The target is a beta/gamma crystallin from Streptomycetaceae.

Target sequence: MLSRRTPLRVAVAALGAAAALALTTSAPAFAANEGDHWLSTPNCTADQKIELHLYTDGLYHDFQAINPTRTDGHCEFALLDGRFGWDSYSGAESPWYYDGPGHSYQAYVVDHTAGQVVYGIRN

Starting minibinder sequence: MTVYKLDSRQKNDDGTANVIVVAEDDPDDVVAFYFDLDELSDPGDSTTSTDGDVTVTRTQSDETFDDGRLKQIVDVNGVEYPVFPF

Backbone model:
């Protein structure tokens, strides 16, 4: 695994100071959807995780996973990108999926006990 | 008697899907089933595969999610799991 969970190293694109990036360059200081995006329902909780990982082209690109942290056994956790998809009723973290150019993964949590659905961001 | 439950599914770019079931009491006791996605086209369409004590049936439902997409159902030894349509 070559990815770094705190890539303040390379781009500090999440500098928050990103407003400063908007002041000086076209580089997307706020393009960072990287981080934890929590999804909760009465019976289900998961972390939609977006991280920069080193890809085979030698550049860092976004990868996405969904990591359930609470389930009553009736929670469905999913990552979907039209062509590819993964879902699970287990509490196990998904694989990391390449979410660079050509991909736009979005997470879902379906709480079948409560009859509720929550959506993550689309990256 | 081992109780198997739906663990996960993965949509593949070759027109197939994996359906993974796991023993309730043993996370290392895993059975994988492969299906062609085009086997479920119309409501009521169904396809079944059996491996040992595990039978998995996929059915195209006429029920919808809130966004209008038709649900599918994965049945593992008589226990139904509504799932996203692949």
């Amino acid at each position: 695994m070559l990815s770094r969970r705190t890539p303040l190293r390379v781009a500090v694109a999440a500098l928050g100071a990103a407003a400063a990036l908007a002041l000086t360059t076209s580089a997307p200081a706020f393009a960072a959807n990287e981080g934890d995006h929590w999804l909760s329902t009465p019976n289900c909780t998961a972390d939609q995780k977006i991280e920069l990982h080193l890809y085979t082209d030698g550049l860092y690109h976004d990868f996405q996973a969904i990591n359930p942290t609470r389930t009553d056994g009736h929670c469905e956790f999913a990552l979907l990108d039209g062509r590819f998809g993964w879902d699970s009723y287990s509490g196990a973290e998904s694989p990391w999926y390449y979410d660079g150019p050509g991909h736009s993964y979005q997470a879902y949590v379906v709480d079948h006990t409560a009859g509720q659905v929550v959506y993550g961001i689309r990256n | 008697m081992t109780v198997y439950k739906l663990d996960s599914r993965q949509k593949n770019d070759d027109g197939t899907a994996n359906v993974i079931v796991v023993a309730e009491d043993d996370p290392d006791d895993v059975v994988a089933f492969y299906f062609d996605l085009d086997e479920l086209s119309d409501p009521g369409d169904s396809t079944t595969s059996t491996d040992g004590d595990v039978t998995v049936t996929r059915t195209q439902s006429d029920e919808t999610f809130d966004d209008g997409r038709l649900k599918q159902i994965v049945d593992v030894n008589g226990v139904e799991y509504p799932v996203f349509p692949f």

All structures were computed rather than measured, as was every judgment that a mutation strengthened, weakened or preserved binding.

## Variant 1: R9I

The R9I variant was predicted to perform worse against the target than the starting design, which remained the reference. In the binder's first strand, R9 had paired backbone to backbone with target D87, lain against it and formed a salt bridge with it. Isoleucine kept only the backbone hydrogen bond. The binder shifted and its K11 took over the bridge to D87, but this apparently did not make up for losing the arginine and several contacts elsewhere.

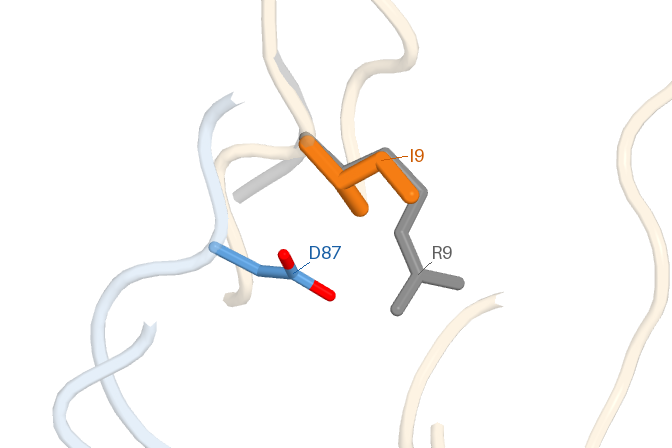
R9I beside target D87, with the old side chain in gray, the new one in orange and the target residue in blue. Each close-up shows one of several predicted models, with close polar atoms joined by dashes; only those that persist from model to model count as bonds in the text.

## Variant 2: R9P

Against the reference, R9P lost heavily on predicted binding, and no reliable complex could be modelled. Proline lacks both arginine's charge and a backbone amide hydrogen, and its ring fits poorly within a strand. It probably undermined the backbone pairing with target D87 as well as removing the salt bridge.

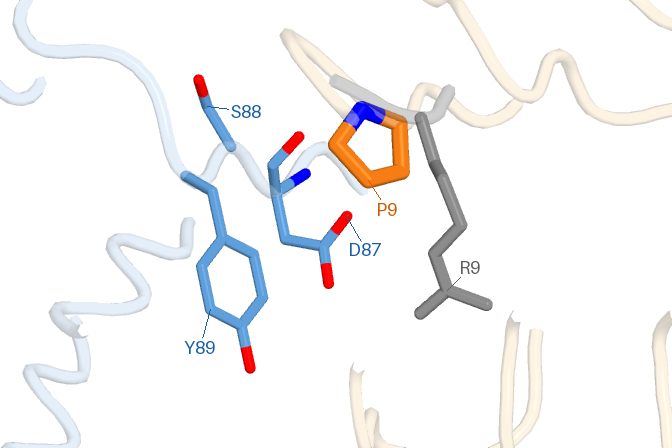
R9P, superimposed on the reference pose, with target D87, S88 and Y89.

## Variant 3: F86Y

In the F86Y variant, modelled binding was about as strong as in the reference, and the mutation was not kept. The binder's terminal F86 had rested on target G85 and W86. Tyrosine lay against target L80 and D87 instead and hydrogen-bonded to D87, which suggested an even exchange of contacts.

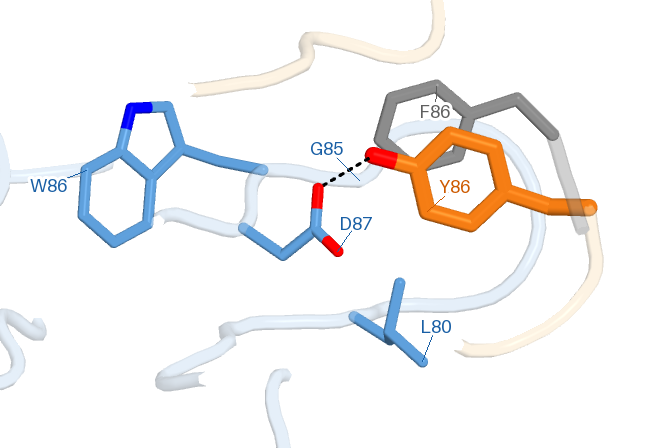
F86Y among target L80, G85, W86 and D87.

## Variant 4: D13S

D13S left the binder's predicted affinity about where it had been, and the reference stood. In a binder loop, D13 had touched target R83 and F84 and formed a salt bridge with R83. Serine retained only the contact with F84, so the bridge seemed to contribute little, as is common for ion pairs that must compete with water.

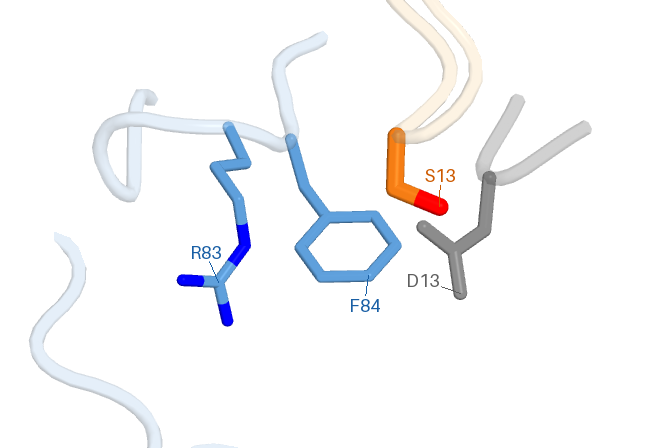
D13S next to target R83 and F84.

## Variant 5: L6E

The L6E variant was predicted to perform far worse than the reference and yielded no trustworthy bound structure. L6, in the binder's first strand, had leaned on target Y89. Leucine suits an aromatic neighbor, whereas a carboxylate is costly to strip of water, a plausible reason for the loss.

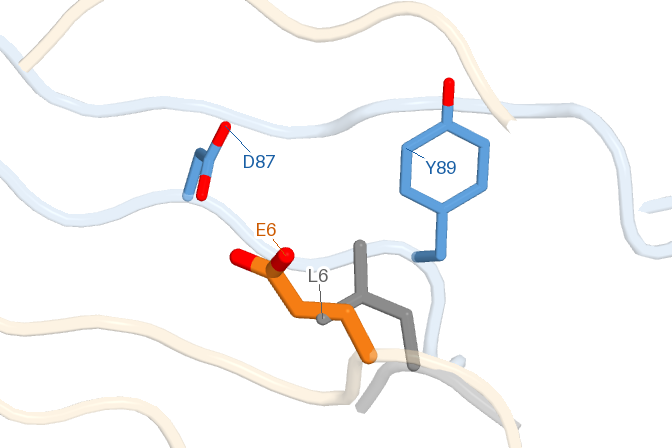
L6E, superimposed on the reference pose, with target D87 and Y89.

## Variant 6: Y81H

Y81H roughly tied with the reference on computed binding and was not adopted. Y81, in the binder's seventh strand, had also lain against target Y89, but histidine found no lasting partner. The binder moved, and its D13 lost the salt bridge to target R83. Neither interaction appeared essential.

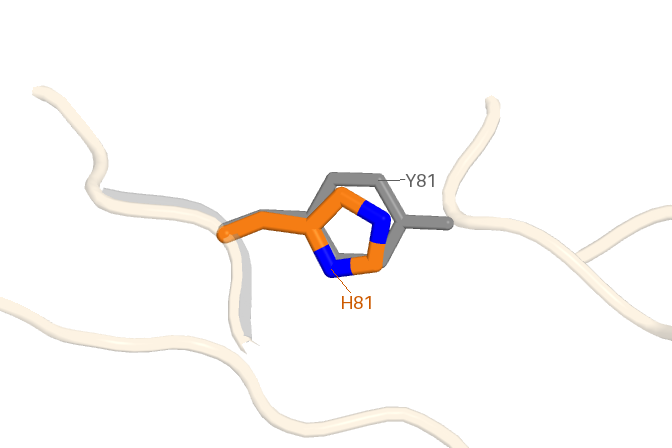
Y81H, with no target residue near enough to be drawn.

## Variant 7: Q10E

In the Q10E variant, the predicted association with the target was stronger than in the reference. Q10, in the first strand, had only grazed target G85, W86 and Y97, whereas glutamate formed a hydrogen bond with Y97. A carboxylate is a stronger acceptor for a tyrosine hydroxyl than an amide of similar size, which may explain the gain. This variant became the reference.

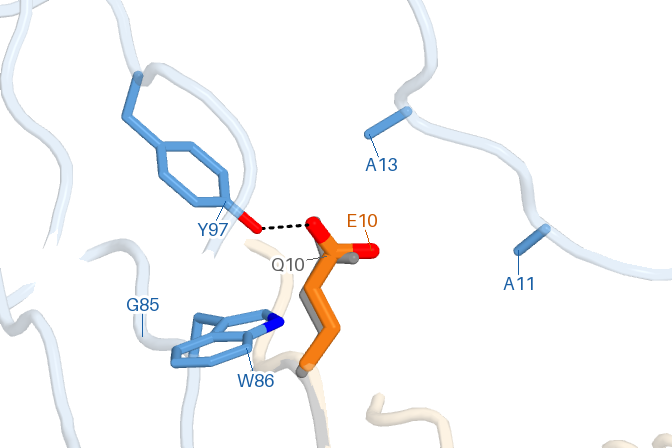
Q10E with target A11, A13, G85, W86 and Y97.

## Variant 8: R9Y

R9Y rendered the binder far less potent in predicted binding than the reference, with no dependable placement on the target. Unlike proline, tyrosine could in principle have preserved the backbone bond to target D87. The loss therefore pointed to the side chain, where a bulky neutral ring could not reproduce arginine's salt bridge.

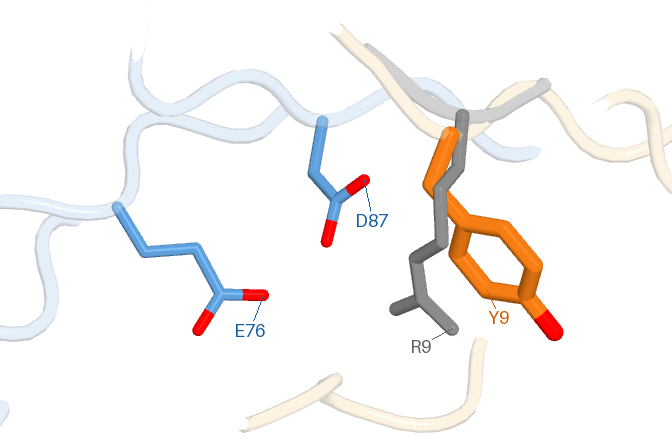
R9Y, superimposed on the reference pose, with target E76 and D87.

## Variant 9: D13L

The D13L variant was computed to perform worse than the reference, in which binder D13 now rested only on target F84. Leucine reached target R83 as well, but nearby binder K11 lost its hydrogen bond to the backbone of target G82 and its contact with target F84. The larger hydrophobic side chain seemed to gain its place at a neighbor's expense.

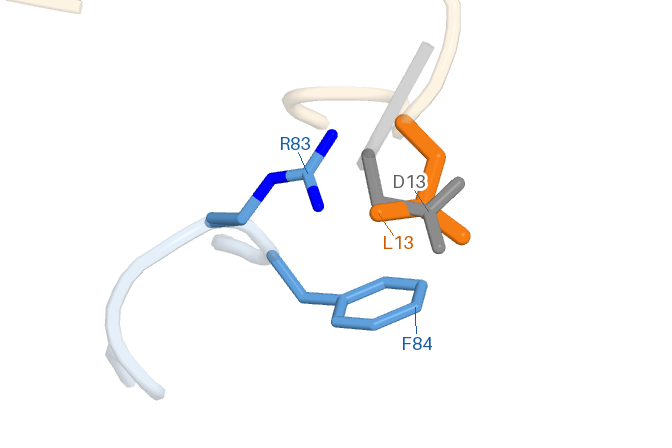
D13L beside target R83 and F84.

## Variant 10: K11Y

Against the reference, K11Y lost on predicted binding. Tyrosine kept lysine's backbone pairing with target G85, spread across target L80 and the stretch from R83 to D87, and hydrogen-bonded to D87. It gave up the bond to the backbone of target G82, however, and the binder shifted.

New contacts appeared, including a salt bridge from binder D38 to target R83, while binder E10 lost its bond to target Y97 and binder F86 left target W86. The broader contact was apparently worth less than the interactions it displaced.

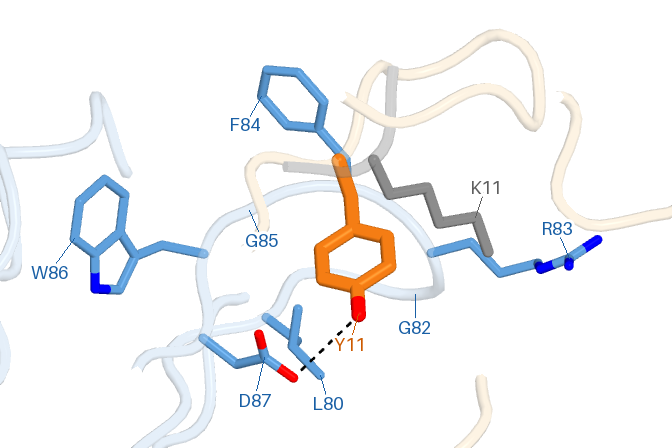
K11Y with target L80 and the segment from G82 to D87.

## Variant 11: F84L

In the F84L variant, modelled binding was far stronger than in the reference. Binder F84, in the terminal loop, had lain against target Y108 while its backbone hydrogen-bonded to target E76. Leucine preserved both interactions and also fitted against target E76 and V110.

Other binder residues made new contacts too: F65 with target V117, D67 with target Y119 and V83 with target E76. The smaller, still hydrophobic side chain probably let this whole face of the binder settle closer than the rigid ring had allowed. The variant, carrying Q10E/F84L, became the reference.

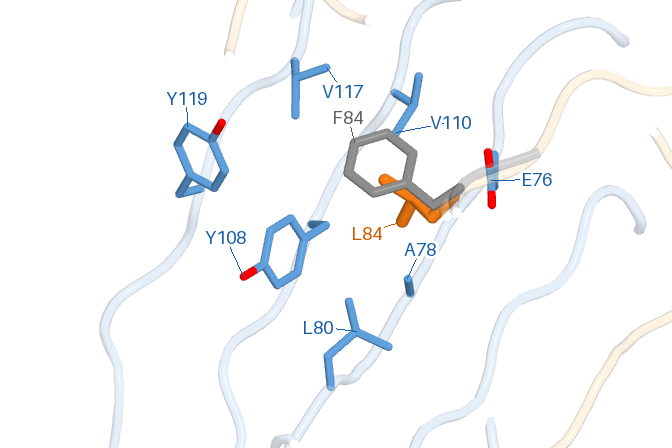
F84L among target E76, A78, L80, Y108, V110, V117 and Y119.

## Variant 12: R9N

R9N lowered the binder's expected affinity far below that of the reference, where R9 now formed salt bridges with both target E76 and D87. Asparagine kept the backbone pairing and hydrogen-bonded to D87, but was short and neutral. Binder S8 and K11 also lost contacts, although D7 and E10 gained some. Polarity alone seemed a poor substitute for a long, positively charged side chain at this acidic site.

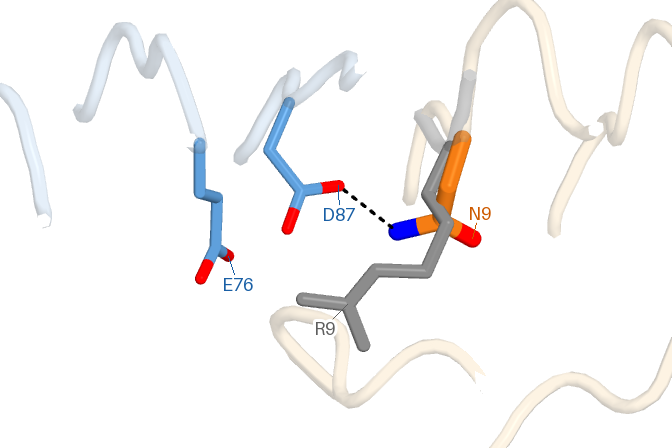
R9N beside target E76 and D87.

## Variant 13: D13G

The D13G variant was predicted to perform better against the target than the reference. Aspartate had rested against target R83 and F84, whereas glycine hydrogen-bonded to R83 through its main chain, including a backbone-to-backbone bond. Glycine can adopt conformations that are strained for other residues, which may explain why serine and leucine had brought no such gain. The reference now carried Q10E/D13G/F84L.

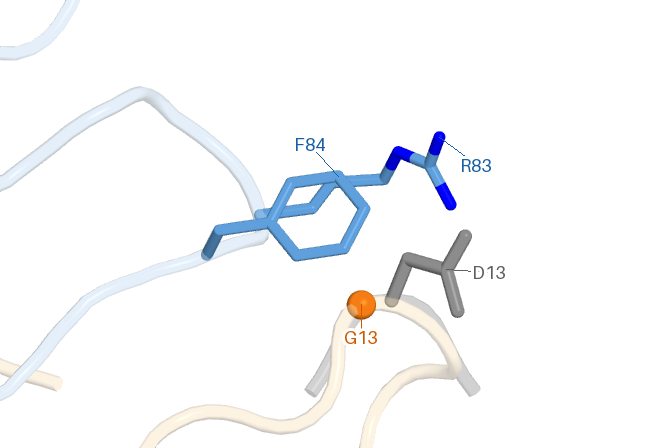
D13G with target R83 and F84.

## Variant 14: D7N

D7N came out about level with the reference on computed binding and was not carried forward. Both residues used their main chain to hydrogen-bond to target S88 and to the backbone of target Y89. Because those bonds did not involve the binder's side chain, its charge probably mattered little.

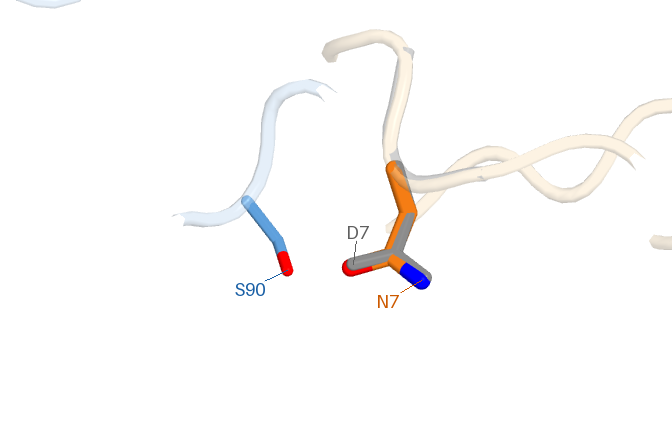
D7N near target S90.

## Variant 15: L84E

In the L84E variant, predicted binding was far weaker than in the reference. Glutamate kept the backbone bond to target E76 and added a hydrogen bond to target Y108, but lost leucine's contact with target V110. Binder D67 and R69 came away from target Y119 and Y108, respectively, and binder R9 lost a backbone hydrogen bond to target D87. A negative charge on a largely hydrophobic patch, beside the acidic E76, probably cost much more than the new bond returned.

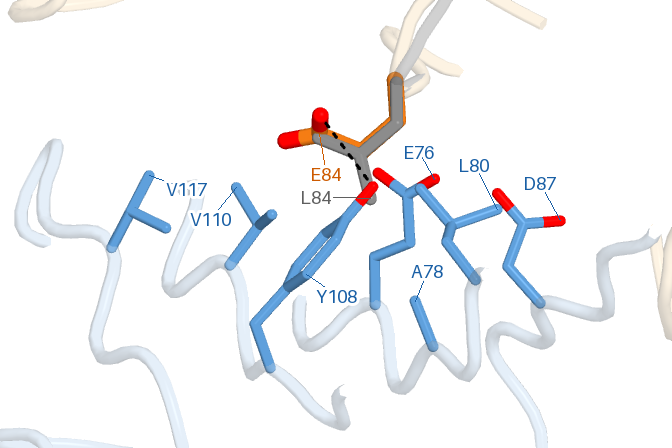
L84E among target E76, A78, L80, D87, Y108, V110 and V117.

## Variant 16: F33L

F33L made the binder less potent in modelled binding than the reference. F33, in the third strand, had lain against target M1, and leucine held no persistent contact with the target. A new hydrogen bond from binder R69 to target Y108 and a contact between binder F86 and target L80 did not compensate. Methionine associates favorably with aromatic rings, and leucine may have lacked the reach to take the ring's place.

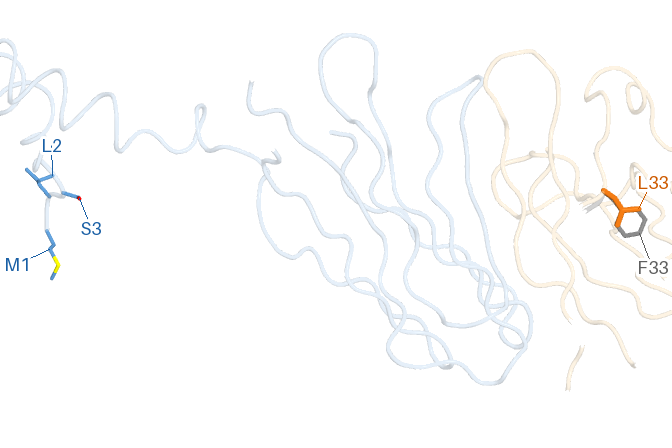
F33L beside target M1, L2 and S3.

## Variant 17: F33D

The F33D variant was predicted to perform far worse than the reference, and no credible bound arrangement emerged. Aspartate offered target M1 little of the nonpolar surface that even leucine had retained. It is also a poor strand former and may have disturbed the binder itself, though the contacts could not settle the cause.

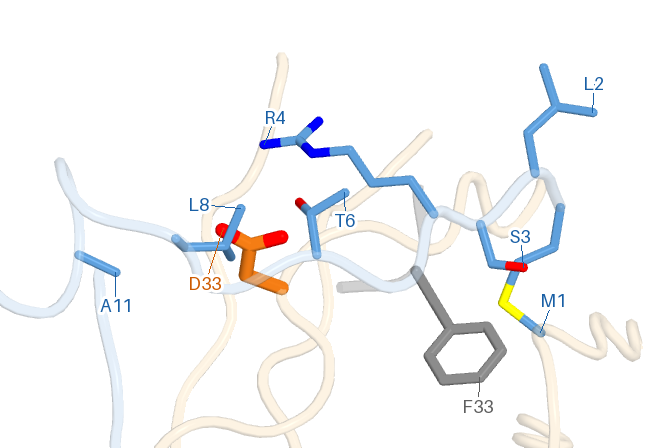
F33D, superimposed on the reference pose, with target M1, L2, S3, R4, T6, L8 and A11.

## The resulting design

The best design overall was Q10E/D13G/F84L, which gave a confidently modelled interface and was predicted to bind far better than the start.

Final sequence: MTVYKLDSREKNGDGTANVIVVAEDDPDDVVAFYFDLDELSDPGDSTTSTDGDVTVTRTQSDETFDDGRLKQIVDVNGVEYPVLPF

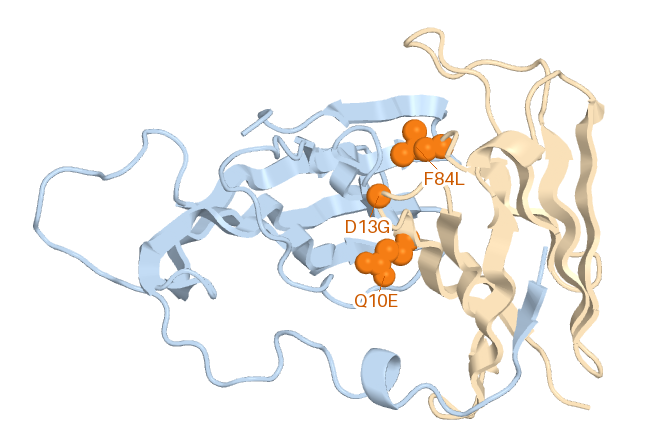
The whole final complex, with the target in pale blue, the binder in pale orange and the side chains that differ from the start as orange spheres.

## What the target wants from a binder

The predictions favored a binder whose first strand paired, through the backbones of residues 7, 9 and 11, with target Y89, D87 and G85. Along that strand they favored a hydrophobic leucine at 6 against target Y89, arginine at 9 bridging target E76 and D87, glutamate at 10 bonding to target Y97, and lysine at 11 reaching the backbone of target G82. Just beyond it, glycine at 13 did best, with its main chain bonded to target R83.

Elsewhere the preferred hydrophobic shape depended on the site: leucine at binder position 84 against target Y108 and V110, but phenylalanine at 33 against target M1. Binder positions 7, 81 and 86 each tolerated the one related residue tried.

The predictions weighed against every tested replacement of binder R9, against acidic residues at 6, 33 and 84, and against tyrosine at 11 or leucine at 13, where added contact came at the cost of existing hydrogen bonds.